# A nanobody against a DUF943 protein, replacement by replacement

The target was a DUF943 domain-containing protein from Erwiniaceae: MKKLPCLILIFTLLSVGHPFFYPTKLIGVHQPSDNVIVLIVDHFPWTKKGKISWWENNRSKIFNRLKFDKEKYFIFIYNTHYKKDSGTDQDSDLLCFEDMATEQNCISKENRPLIVWHYPDGHTEYETESLLRRFY

The starting nanobody, numbered sequentially rather than by an antibody scheme, was: EVQLVESGGGLVQAGGSLRLSCAASGFTVSTSSMGWYRQAPGKQRVVVASISYNGRTVYPDSVKGRFTISRDNAKNTVYLQMNSLKPEDTAVYYCAKFSLDGGSLYRHWGQGTQVTVSS

Everything said here about binding comes from computed structures, with nothing measured.

The site had three main parts. The target loop from Gln31 to Asp34 met binder Ser33 in CDR1 and Tyr53 in CDR2. A hydrophobic patch of target Val36, Phe74, Phe76 and Leu95 received Phe98, Leu100 and Leu105 from CDR3. An acidic stretch, target Glu98 and Asp99, faced CDR2, the framework and Arg107 of CDR3. Each round began from the best design so far, the parent.

## The two loops and the tip of CDR3

The first round combined S33V and R107V, and predicted affinity fell. Binder Ser33 had hydrogen-bonded to the backbone of target Pro32, while Arg107 had bonded to the backbone of target Cys96 and formed a salt bridge with Glu98. The variant could not be placed reliably. A valine side chain offers neither a hydrogen bond nor a charge, so either replacement may have mattered.

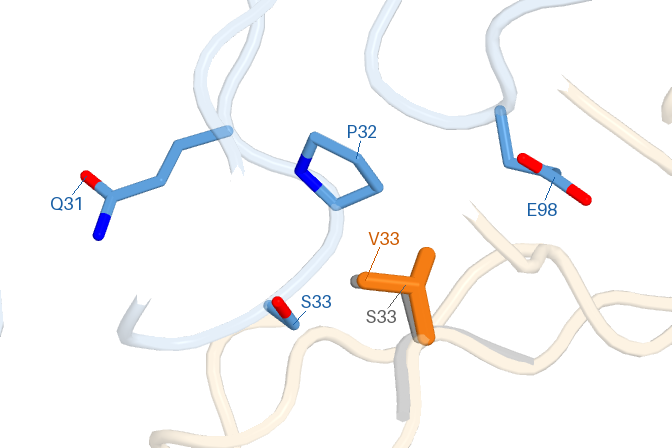
S33V overlaid on the parent's pose near target Gln31, Pro32 and Glu98, with the old side chain gray, the new one orange and the target blue. The close-ups each come from a single predicted structure, whose polar contacts are dashed; only those that persist from model to model count as bonds in the text.

G35D with G103D ranked lower than the parent. Binder Gly35 had grazed target Glu98, and Gly103 had made a backbone hydrogen bond to target Arg112. No dependable pose emerged, though a carboxylate beside Glu98 could plausibly have been repelled.

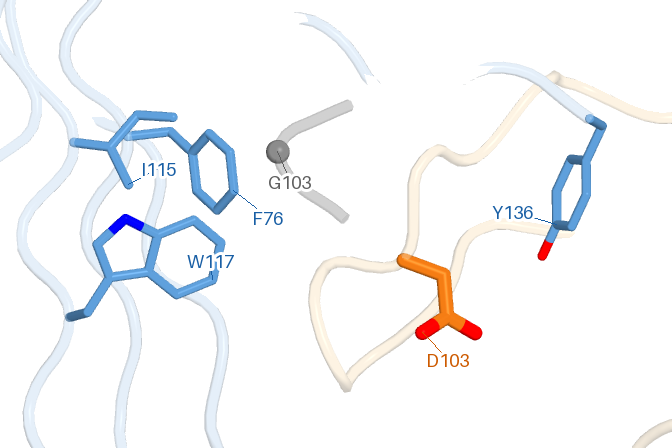
G103D overlaid on the parent's pose near target Phe76, Ile115 and Trp117.

S52L with G103R was favored by the calculation and became the parent. Binder Ser52 had lacked a steady partner, whereas leucine lay against target Glu98 and Asp99. Arg103 traded glycine's backbone bond for packing against target Trp117 and a salt bridge with Glu127. Together these gains apparently outweighed the loss of packing by framework Tyr37 and Val47 against target Glu98.

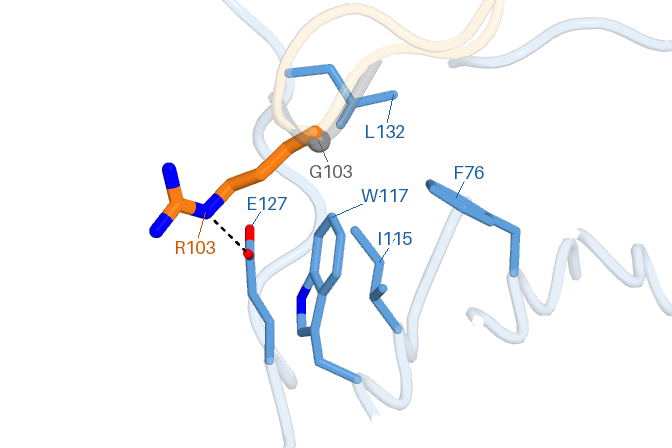
G103R with target Ile115, Trp117 and Glu127.

## CDR3 and the aromatic surface

With R103Y and L105F, predicted affinity fell sharply. Tyrosine could not keep the salt bridge from Arg103 to target Glu127, and phenylalanine put a broad, rigid ring where Leu105 had fitted against target Phe76 and Leu95. Without a trustworthy pose, lost charge and crowding both remained possible causes.

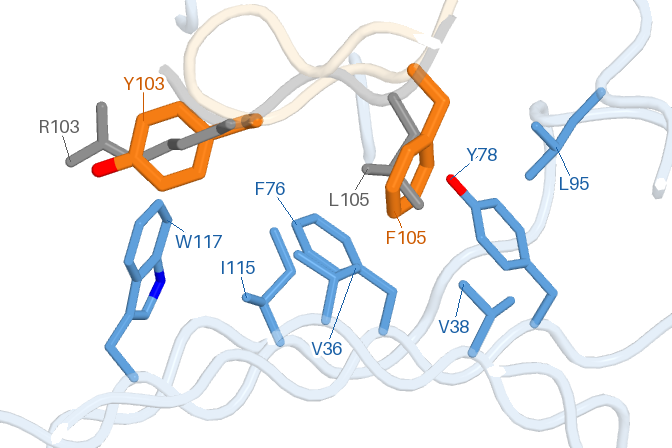
L105F and R103Y with target Val36, Phe76, Leu95 and Trp117.

S33T with R103F outperformed the parent in silico, and both were carried forward. Thr33 kept a hydroxyl and a hydrogen bond to the backbone of target Pro32, and now leaned on Glu98. Phe103 gave up the salt bridge but lay against target Trp117 and Leu131, suitable partners for a ring. Framework Gln39 and Gln44 also gained bonds to the backbone of target Ser86, so the benefit could not be traced to one place.

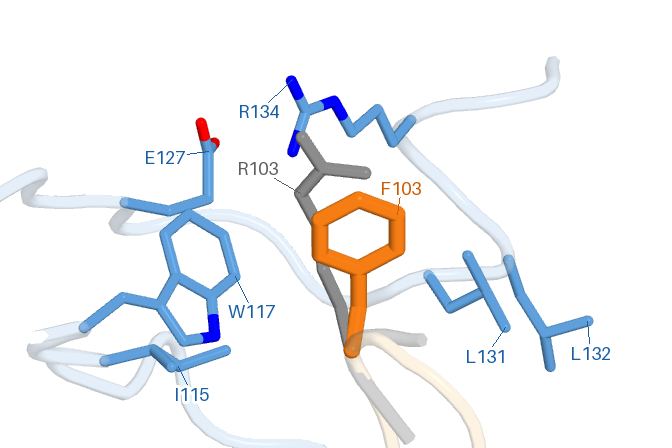
R103F with target Trp117, Glu127 and Leu131.

T33Y with F103L was strongly disfavored by the calculation. It yielded no reliable arrangement. Tyrosine was probably too large for the space Thr33 had occupied between target Pro32 and Glu98, although leucine also removed the aromatic face that Phe103 had offered target Trp117.

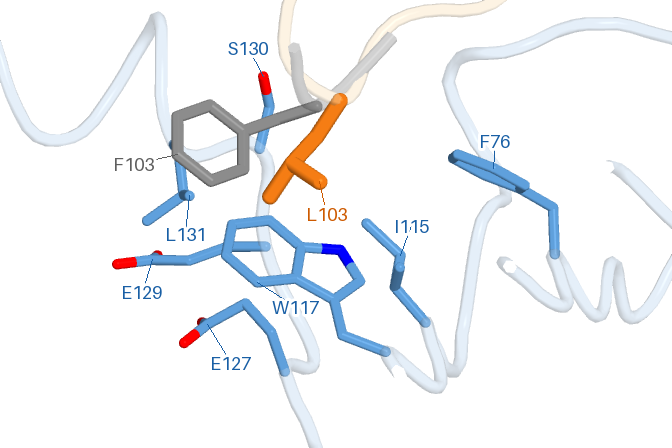
F103L with target Ile115, Trp117 and Leu131.

G35I with L105F ranked far lower. Isoleucine added a branched side chain where binder Gly35 had none, close to target Glu98, and phenylalanine again enlarged the residue facing target Phe76 and Leu95. The pose was uncertain. Both variants containing L105F had fared badly, suggesting limited room there, but neither tested it alone.

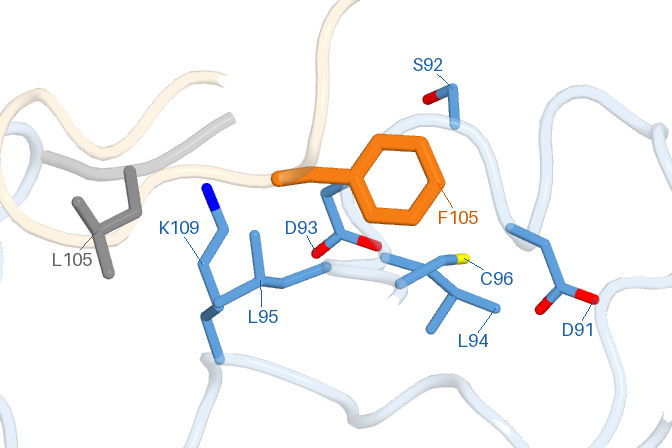
L105F overlaid on the parent's pose near target Leu94, Leu95 and Lys109.

The next round paired R56K with F103R, and predicted affinity rose, making this the parent. Binder Arg56 had only brushed target Asp99, and lysine found no steady contact. Arg103 lay on target Trp117, as phenylalanine had, and formed salt bridges with Glu125 and Glu127. Its flat, charged group can serve both a ring and nearby acids, which offered the likelier explanation, though the replacements were not separated. Binder Leu100 also reached target Val36 and Trp117, and Tyr37 bonded to target Asn105.

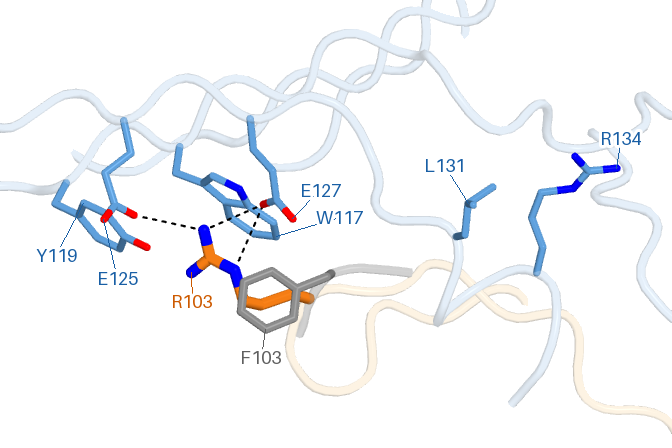
F103R with target Trp117, Glu125 and Glu127.

## Around target Pro32 and Glu98

L52M with S104D left predicted affinity essentially unchanged, and the parent stayed. Methionine covered target Glu98 and Asp99 as leucine had. Asp104 formed a salt bridge with target Lys109 where serine had no regular partner, and Arg103 reached target Ile115. However, the contacts just gained by binder Tyr37 and Leu100 disappeared, perhaps cancelling the benefit.

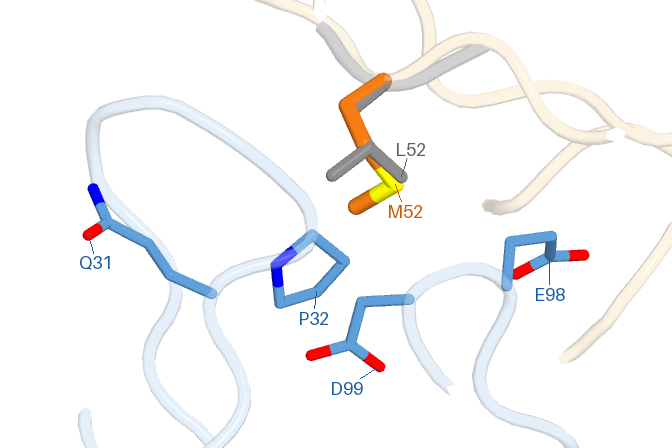
L52M with target Pro32, Glu98 and Asp99.

T33Y with Y53H was computed to be highly unfavorable. Binder Thr33 had bonded to target Pro32, while Tyr53 had stretched along target Gln31 to Asp34 and bonded to Gln31. No convincing pose was found. Bulk at position 33 was again a suspect, but the smaller histidine might also have covered the loop less well.

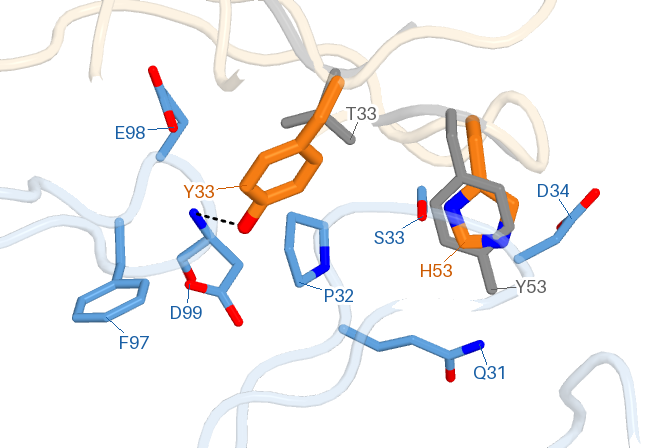
Y53H and T33Y with target Gln31 to Asp34 and Glu98.

L52K with R107Y badly underperformed in silico. Tyrosine removed the charge that had paired Arg107 with target Glu98, and probably disturbed its bond to the Cys96 backbone. Lysine replaced the leucine resting on target Glu98 and Asp99. The model was too uncertain to show new contacts.

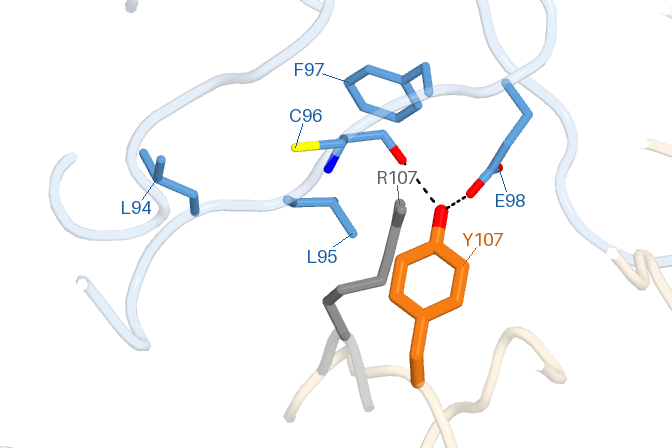
R107Y with target Leu95, Cys96 and Glu98.

When L52K was paired with Y106I, predicted affinity fell steeply. Here too the nanobody had no well-defined position. Binder Tyr106 had only skimmed target Leu95, so suspicion rested on lysine, which may have packed less well than leucine despite the nearby acids. A role for Tyr106 in shaping CDR3 could not be excluded.

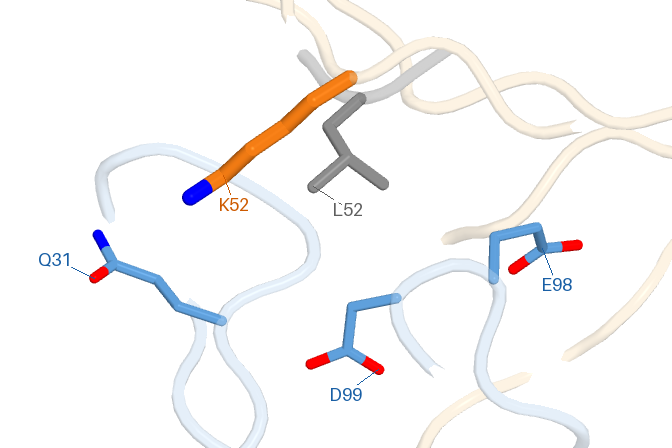
L52K overlaid on the parent's pose near target Gln31, Glu98 and Asp99.

## The hydrophobic patch and its rim

F98Y with R103K ranked far below the parent. Binder Phe98 had nestled among target Pro32, Val36 and Leu95. Tyrosine kept Leu95 but left the other two, touching target Cys96 and bonding to its backbone. Lys103 retained target Trp117 and Glu127 and added Arg112 and Ile115, but lost Glu125. Framework bonds to target Ser86 and Asn105 also vanished. The new hydroxyl may have shifted the nanobody, though these mixed changes did not fully explain so large a drop.

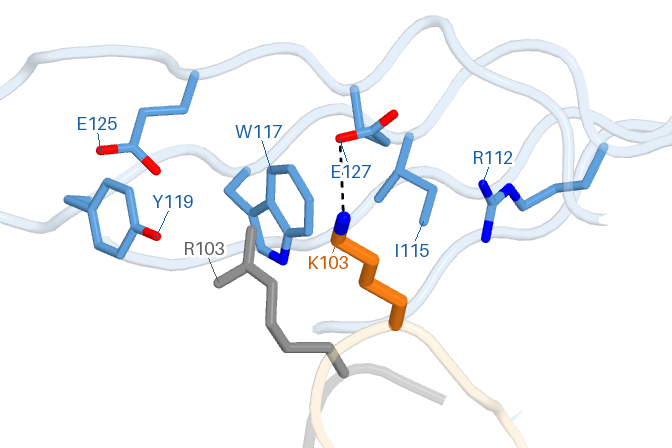
R103K with target Arg112, Trp117, Glu125 and Glu127.

## CDR2 and the target's Gln31 loop

With Y53I and Y106L, the design was disfavored by the calculation. Ile53 still touched target Gln31, Ser33 and Asp34, but lacked tyrosine's hydrogen bond to Gln31 and its contact with Pro32. Leu106 lost a marginal contact with target Leu95. Binder Thr31 engaged target Asp34, and binder Thr33 switched its bond from target Pro32 to Gln31, while framework Tyr37 and Gln39 lost their hydrogen bonds to target Asn105 and Ser86. This suggested a less favorable seating on the loop.

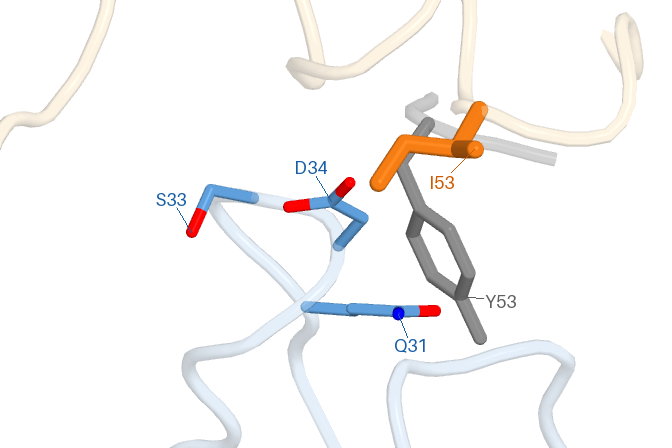
Y53I with target Gln31, Ser33 and Asp34, the parent overlaid on the variant's pose.

Y53W with Y59F ranked about level with the parent, which was retained. Tryptophan covered the same target loop as Tyr53 and bonded to the backbone of Gln31, so a large aromatic with a hydrogen-bond donor seemed sufficient. Binder position 59 made only glancing contact with target Ala101, with or without its hydroxyl.

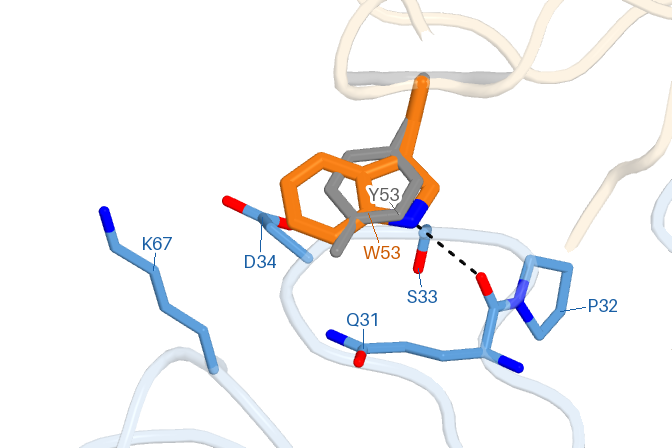
Y53W with target Gln31 to Asp34 and Lys67.

## The whole interface

The best design came from the eighth round: EVQLVESGGGLVQAGGSLRLSCAASGFTVSTSTMGWYRQAPGKQRVVVASILYNGKTVYPDSVKGRFTISRDNAKNTVYLQMNSLKPEDTAVYYCAKFSLDGRSLYRHWGQGTQVTVSS

It carried S33T, S52L, R56K and G103R, ranked far higher than the start, and had a confidently predicted interface.

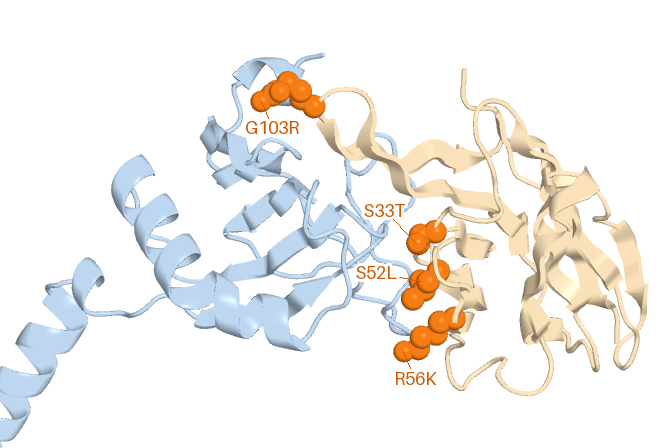
The final complex, with the target pale blue, the binder pale orange and the side chains that differ from the start as orange spheres.

The predictions favored a hydrophobic center of binder Phe98, Leu100 and Leu105 over target Val36, Phe74, Phe76 and Leu95. Two arginines flanked it, Arg107 at target Cys96 and Glu98, and Arg103 at target Trp117, Glu125 and Glu127, although phenylalanine was also accommodated at 103. Along the target loops, the predictions favored a small hydroxyl-bearing residue at binder position 33, leucine or methionine at 52, and tyrosine or tryptophan at 53. The framework added polar contacts to target Asp85, Ser86 and Asn105.

Disfavored designs had tyrosine at binder position 33, aspartate or isoleucine in place of Gly35, lysine at 52, a smaller residue at 53, a hydroxyl on Phe98, phenylalanine at 105, or no arginine at 107. Because replacements came in pairs, the firmest warnings were those that recurred: T33Y, L52K, L105F and the loss of Arg107.